Client: The target is the UPF0102 protein HLUCCA12_14995 from Rhodobacterales: MTGLVGYLSGQVAESQVADHYAQNGMTIAARRWRGKGGEIDLILRDGDALVFVEVKRSRHHARAAERLSARQIARLFDAAGEYMAATCDTALVDARFDVALVDGAGRVAIIENALHA

The starting binder is this nanobody: AVQLQASGGGFVQPGGSLRLSCAASGFGSNLIFVGWFRQAPGKEREFVSYINMRDGSTYYEDSVKGRFTISRDNSKNTVYLQMNSLRAEDTATYYCAAVWYYPELRRLRLYWGQGTQVTVSS

Predicted structure:
Amino acid sequence: MTGLVGYLSGQVAESQVADHYAQNGMTIAARRWRGKGGEIDLILRDGDALVFVEVKRSRHHARAAERLSARQIARLFDAAGEYMAATCDTALVDARFDVALVDGAGRVAIIENALHA
Amino acid sequence: AVQLQASGGGFVQPGGSLRLSCAASGFGSNLIFVGWFRQAPGKEREFVSYINMRDGSTYYEDSVKGRFTISRDNSKNTVYLQMNSLRAEDTATYYCAAVWYYPELRRLRLYWGQGTQVTVSS
């Protein structure tokens, strides 16, 4: 690598995040899933639970850790609920929202349960 | 505790109509979506329709679009599925399900109600 701190493309950042979750034993349920309420960047399966992920790119994790806007949170709620409503999963599904931060060097940091009601 | 109670099923001739009701209680303001699913004997459960409880927007599976209408009673927290132009292939047990936010764990959950039988036969 050139060593410069820079931005990654959205697809590259999402792949790095997916690899991070896979190293922790999760499997990919969907990528860039589009519903009427919006798009979810990644959906992971952890056993019978789902993890909905918003991927944010930033030059530095500390800057990118700033809170999601209320509008972004509402969009994620709507899209995640739509996914759950549409999948015909008969098991009781527990789902959380994570924010994945990707810095200019491709390092991933996860904020679990990032959405607050 | 939360509850979903589906009702309104019955026997009807092809071309007839039924209205299903899904009464939701205990969810408070945390109810995000309510949807209808159906399962015929020996078949997998399939999606039918849902409504966004925040803004009222709706979605339908292609085979029911134009025949079924999902709606909500604002005063009763009850969701309806109006089923028109019924066909034999609509015969199934119909379930309502809810996506709601469970604030103690900061999680979404898909919660299933009990089913109501719809039989379309001559």

Every structure and change in binding here comes from prediction rather than measurement.

Numbering sequentially along each chain, is complex formation favoured or disfavoured by phenylalanine in place of the binder's Arg54 and tryptophan in place of both Arg107 and Leu108?

Consultant: Strongly disfavoured, by prediction. In the starting design, Arg107 hydrogen-bonds to target Asn113, Leu108 pairs backbone to backbone with target Ala95, and Arg54 has no steady partner. The variant cannot be placed reliably. Adjacent tryptophans may crowd the paired strands, but that is an inference. The starting design remains the current lead.

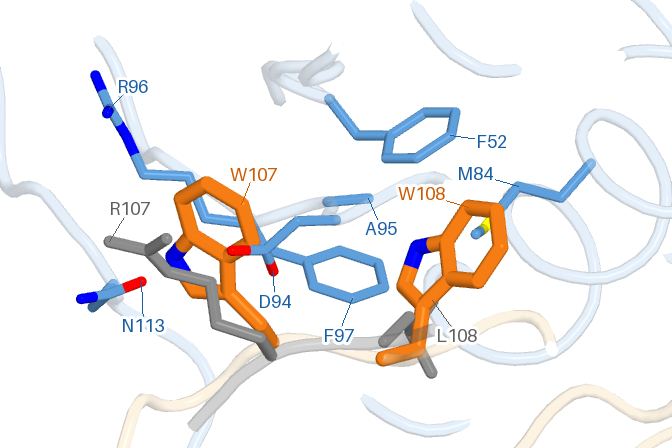
Tryptophans at binder positions 107 and 108, laid onto the earlier pose near target Ala95, Arg96 and Asn113, with old side chains gray, new ones orange and target residues blue. The close-ups each come from a single predicted structure, whose polar contacts are dashed; some don't hold up in repeat predictions, and the text doesn't count them.

Client: Is affinity left intact by lysine in place of Phe33 and histidine in place of both Tyr50 and Arg106?

Consultant: No, predicted affinity drops. Lys33 forms a salt bridge with target Asp78, and His106 hydrogen-bonds to target His116. However, Phe33's packing against target Asp78 and Gly81 goes, as does Tyr50's hydrogen bond to target Glu82. The new polar contacts apparently fail to repay those losses.

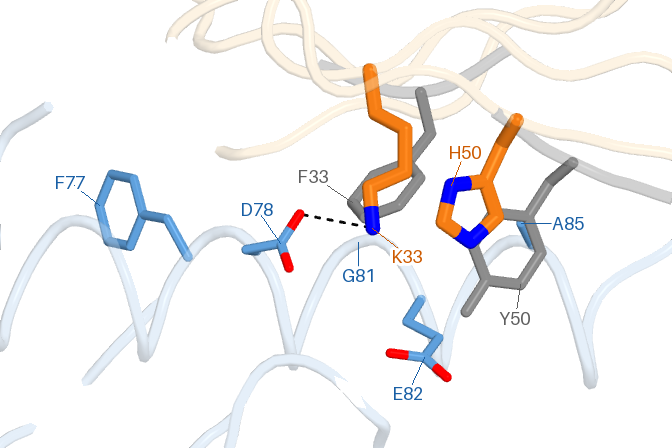
Lysine at binder position 33 and histidine at 50, with target Asp78, Gly81 and Glu82.

Client: Is a variant with glycine in place of Arg54, phenylalanine in place of Tyr59 and threonine in place of Arg106 going to bind worse?

Consultant: Yes, it is predicted to bind far worse. In the current lead, Tyr59 rests against target Lys36, while the two arginines make little contact. No dependable structure emerges for the variant, and those modest contacts don't explain so large a drop.

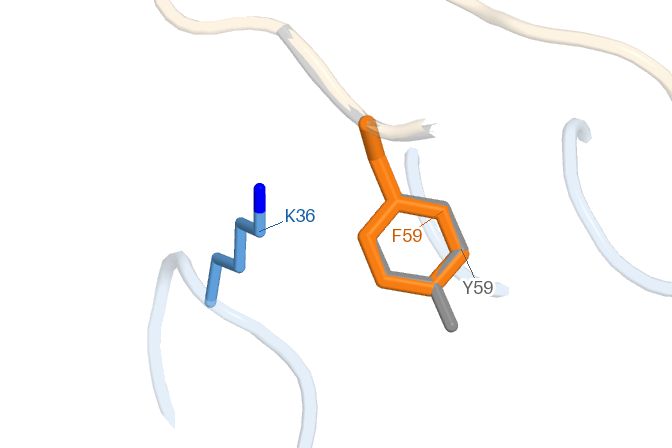
Phenylalanine at binder position 59, laid onto the earlier pose beside target Lys36.

Client: Would you expect arginine in place of Asn52, serine in place of Arg106 and histidine in place of Leu108 to help engagement?

Consultant: No, they should hinder it severely. Asn52 and Arg106 only graze the target, whereas Leu108 sits against target Ala95. A polar histidine may suit that nonpolar spot poorly, though the variant's placement is too uncertain to tell.

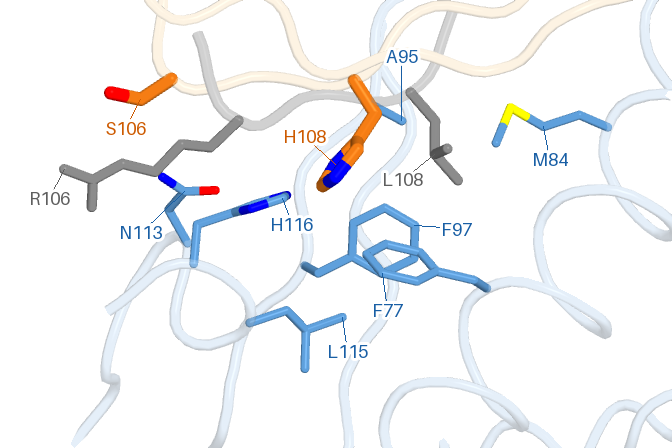
Serine at binder position 106 and histidine at 108, with target Ala95, Asn113 and His116.

Client: Is binding preserved, improved or reduced with histidine in place of both Arg54 and Arg109?

Consultant: Greatly reduced in the prediction, with no clear binding arrangement. Arg109, in CDR3, lightly brushes target Met84, Val93 and Asp94. Removing positive charges may weaken attraction to this site's acidic residues, but neither substitution is tested alone.

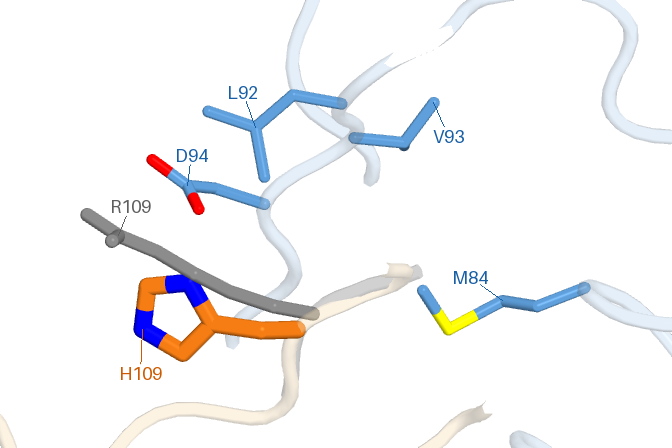
Histidine at binder position 109, with target Met84, Val93 and Asp94.

Client: What would you expect from phenylalanine in place of both Leu108 and Leu110?

Consultant: Expect weaker binding, likely. These leucines pair their backbones with a target strand, at Ala95 and Val93 respectively, and Leu110 also leans on target Met84. Two larger rings may be hard to fit together there, although no trustworthy structure shows it.

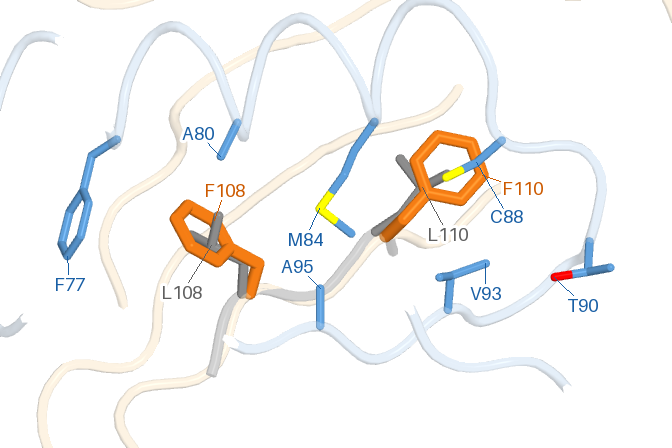
Phenylalanines at binder positions 108 and 110, with target Met84, Val93 and Ala95.

Client: Is complex formation favoured or disfavoured by lysine in place of both Phe33 and Arg54, plus glutamine in place of Arg109?

Consultant: Heavily disfavoured, as modelled. The variant gives up the ring lying against target Asp78 and Gly81, and a positive charge near target Asp94. Either loss could matter, but its new contacts cannot be established.

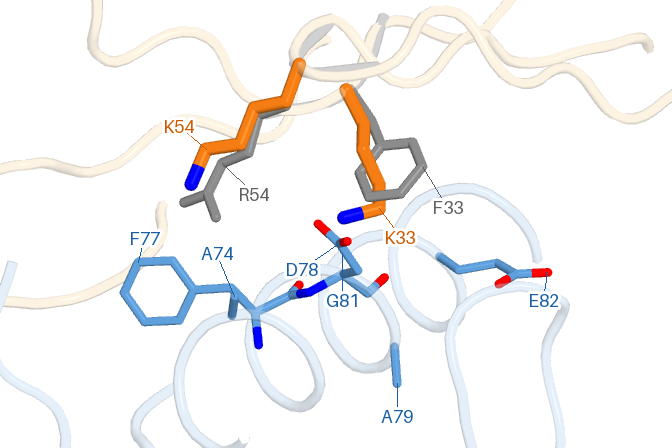
Lysines at binder positions 33 and 54, laid onto the earlier pose near target Asp78, Gly81 and Glu82.

Client: Does affinity stay intact with arginine in place of Ile32, glutamate in place of Pro103 and phenylalanine in place of Leu110?

Consultant: Predicted affinity actually increases, by a large margin, so this becomes the current lead. Phe110 keeps the leucine's backbone bond to target Val93 and its packing against target Met84 and Val93, while also reaching target Cys88. The ring plausibly fills that hydrophobic patch more completely.

Arg32 loses the isoleucine's contact with target Phe77, and Glu103, like the proline, has no regular partner. Elsewhere, binder Arg45 meets target Asp89, and binder Leu105 gains a backbone hydrogen bond to target Asn113. The credit belongs to the three substitutions jointly.

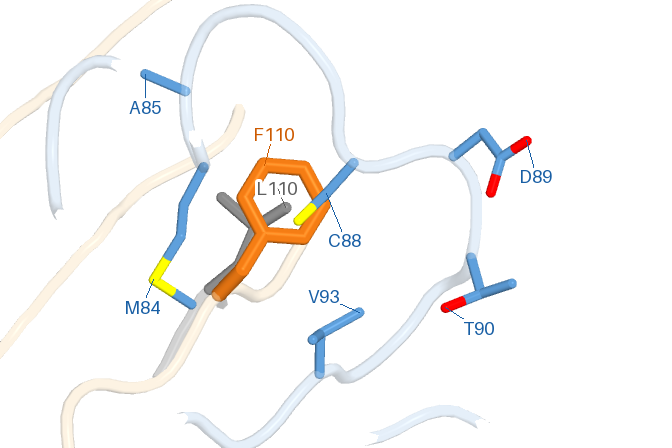
Phenylalanine at binder position 110, with target Met84, Cys88 and Val93.

Client: Building on that, is a variant with isoleucine in place of Phe33, arginine in place of Tyr50 and phenylalanine in place of Leu105 going to bind worse?

Consultant: Yes, far worse by prediction. The binder shifts: position 33 leaves target Asp78, Gly81 and Glu82 for Phe77, and position 105 loses its bond to target Asn113. Arg50 trades the tyrosine's hydrogen bond to target Glu82 for a salt bridge with target Asp78. Matching charges seems insufficient to offset the lost fit.

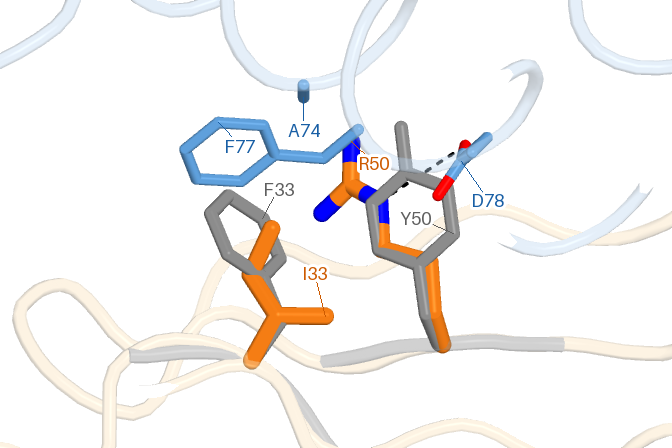
Isoleucine at binder position 33 and arginine at 50, near target Phe77 and Asp78, with the old binder laid onto the new pose.

Client: Would tyrosine in place of Phe33, isoleucine in place of Val99 and tryptophan in place of Tyr101 help engagement?

Consultant: No, they are expected to hinder it greatly, and the binder docks differently. Position 99 moves from target Met84 and Ala85 to Phe77 and Phe97, and position 101 from target Phe77 and Ala117 to His116. Tyr33 lands on target Ile73, Phe77 and Leu115. All three side chains grow, perhaps beyond what the original arrangement accommodates.

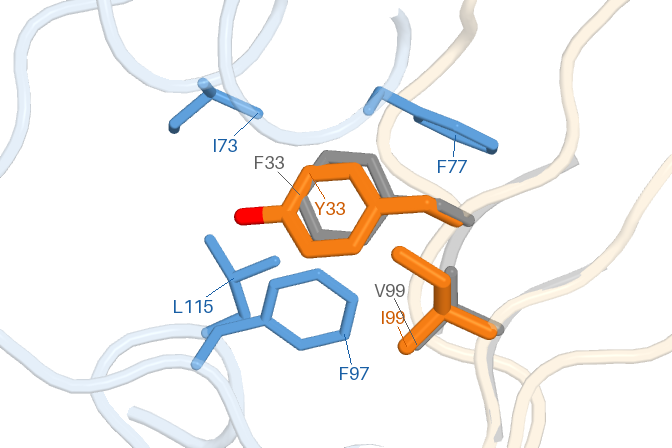
Tyrosine at binder position 33 and isoleucine at 99, near target Ile73, Phe77 and Phe97, with the old binder laid onto the new pose.

Client: Is binding preserved, improved or reduced with isoleucine in place of Val99 and tyrosine in place of Leu108?

Consultant: Computed binding is sharply reduced. In the current lead, Leu108 nestles among target Phe77, Ala80 and Met84. Tyr108 retains the backbone bond to target Ala95 but lies against target Phe97, Leu115 and His116. Ile99 moves to target Phe77, and binder Phe33 loses its former helix contacts. The extra bulk probably displaces the binder.

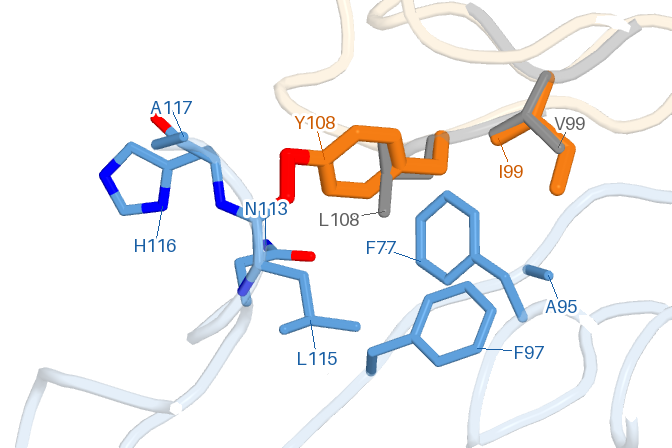
Isoleucine at binder position 99 and tyrosine at 108, near target Phe77, Ala95 and His116, with the old binder laid onto the new pose.

Client: What would you expect from methionine in place of Arg32, arginine in place of Tyr50 and leucine in place of Trp100?

Consultant: Expect much weaker binding, with no reliable docking. Arg32 and Trp100 hardly reach the target, while Tyr50 hydrogen-bonds to target Glu82 and lies against target Ala85. Losing the tyrosine is a plausible cause, though Trp100 could also support the shape of CDR3.

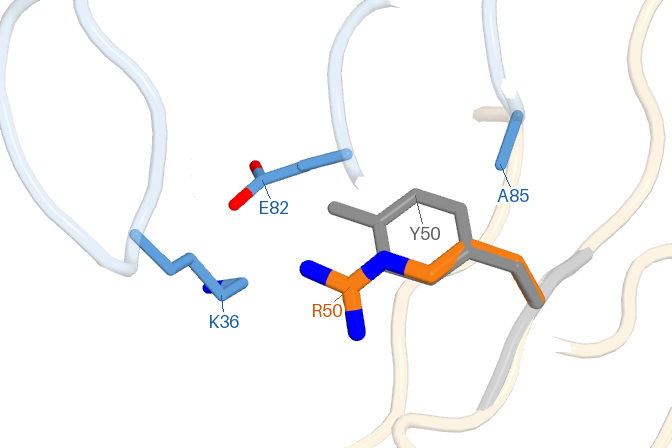
Arginine at binder position 50, laid onto the earlier pose near target Lys36, Glu82 and Ala85.

Client: Is complex formation favoured or disfavoured by glutamate in place of Phe33, valine in place of Arg109 and isoleucine in place of Tyr111?

Consultant: Strongly disfavoured in the prediction, and the variant's position is unresolved. Judging from the current lead, Glu33 would bring negative charge beside target Asp78 and Glu82. Valine cannot reproduce Arg109's salt bridge with target Asp94, and Tyr111's packing against target Leu92 may suffer too.

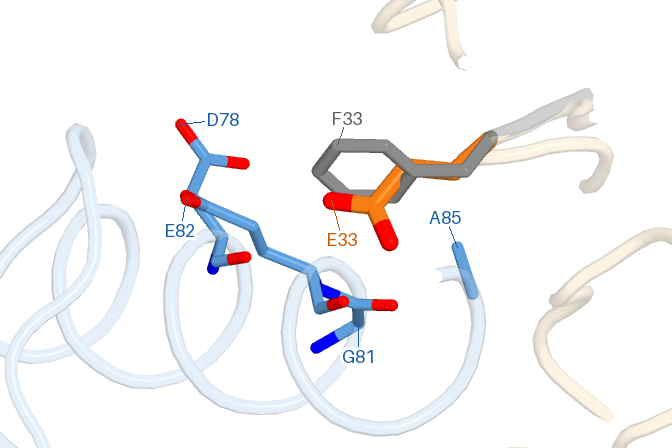
Glutamate at binder position 33, laid onto the earlier pose near target Asp78 and Glu82.

Client: Do histidine in place of Phe33 and valine in place of Leu108 leave affinity intact?

Consultant: No, predicted affinity falls steeply, and no convincing complex emerges. Valine may be too short to reach target Phe77, Ala80 and Met84 as leucine does, while histidine changes the ring covering target Gly81. Their effects cannot be separated.

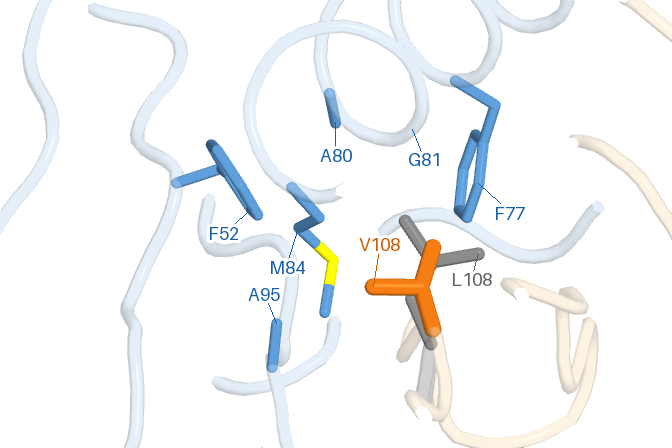
Valine at binder position 108, laid onto the earlier pose near target Phe77, Ala80 and Met84.

Client: Is a variant with tyrosine in place of Phe33 and phenylalanine in place of Leu108 going to bind worse?

Consultant: Yes, much worse as modelled, and in a different orientation. Tyr33 leaves the area around target Gly81 for Ile73 and Phe77. Phe108 keeps its backbone bond to target Ala95 but exchanges the leucine's helix packing for target Leu115. That bond alone seems unable to hold the arrangement.

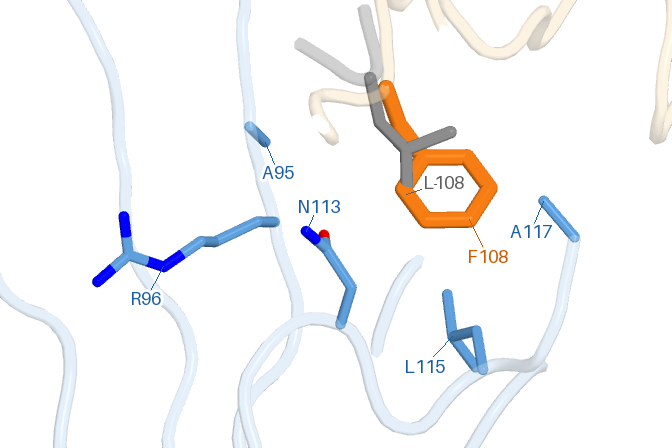
Phenylalanine at binder position 108, near target Ala95 and Leu115, with the old binder laid onto the new pose.

Client: Would tyrosine in place of Phe33 and phenylalanine in place of Leu108 help if joined by tryptophan in place of Tyr101?

Consultant: No, the combination should hinder engagement relative to the current lead. Trp101 hydrogen-bonds to target His116, and Tyr33 and Phe108 both touch target Phe77. But the binder shifts, losing Tyr50's packing against target Glu82 and Arg45's against target Asp89. The new aromatic contacts apparently don't compensate.

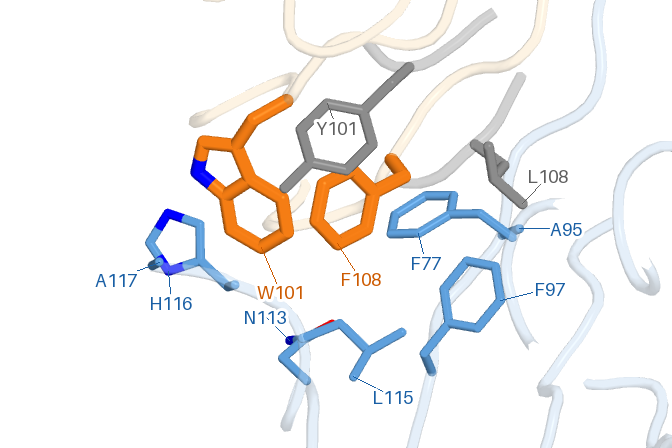
Tryptophan at binder position 101 and phenylalanine at 108, with target Phe77, Asn113 and His116.

Client: Is binding preserved, improved or reduced with tyrosine in place of Arg32 and threonine in place of Phe33?

Consultant: Predicted binding is improved, making this the current lead. Where Arg32 only skims target Ala117, Tyr32 rests against target Phe77. Thr33 replaces the ring's packing with a hydrogen bond to the backbone of target Gly81 and contact with target Ala85. Glycine leaves the helix backbone accessible, which may suit a small hydroxyl-bearing residue. Binder Asp55 also no longer sits close to the like-charged target Asp78, though Leu105's bond to target Asn113 is lost. Neither substitution can be credited alone.

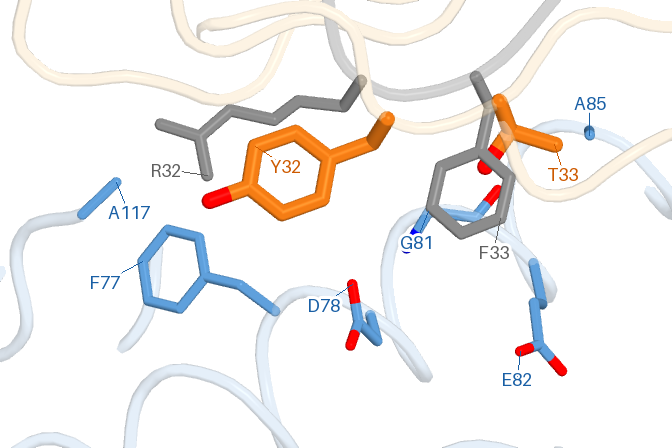
Tyrosine at binder position 32 and threonine at 33, with target Phe77, Gly81 and Ala85.

Client: Which design comes out best overall?

Consultant: That one, predicted to bind far better than the start, with a confidently modelled interface. It carries Tyr32, Thr33, Glu103 and Phe110: AVQLQASGGGFVQPGGSLRLSCAASGFGSNLYTVGWFRQAPGKEREFVSYINMRDGSTYYEDSVKGRFTISRDNSKNTVYLQMNSLRAEDTATYYCAAVWYYEELRRLRFYWGQGTQVTVSS

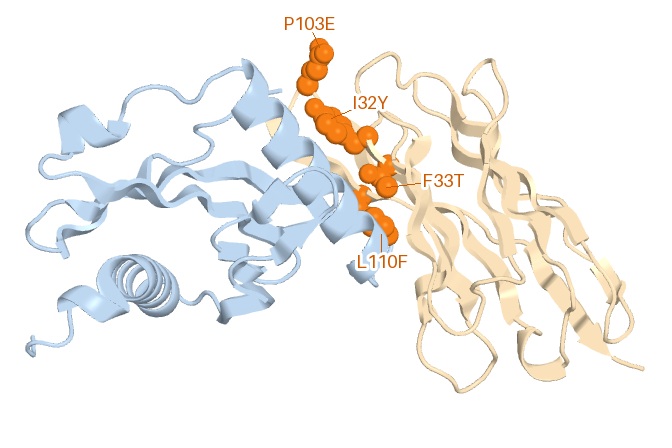
The final complex, with the target pale blue, the binder pale orange and side chains differing from the start as orange spheres.

Client: What does this target want from a binder?

Consultant: The predictions favour backbone pairing with target Ala95, Val93 and Ala91, through binder positions 108, 110 and 112. Along that stretch, they favour leucine at 108 against target Phe77 and Met84, arginine at 109 opposite target Asp94, and phenylalanine at 110 reaching target Cys88.

Against the target helix, they favour tyrosines at binder positions 32 and 101 beside target Phe77, compact Thr33 and Val99 over target Gly81 and Ala85, and Tyr50 bonding to target Glu82. In the final design, binder Arg54 adds a salt bridge to target Asp78.

They argue against enlarging Val99, replacing Tyr50, making Leu108 larger, shorter or polar, and putting a charge at binder position 33. Every variant combines substitutions, so these preferences for single positions remain inferences.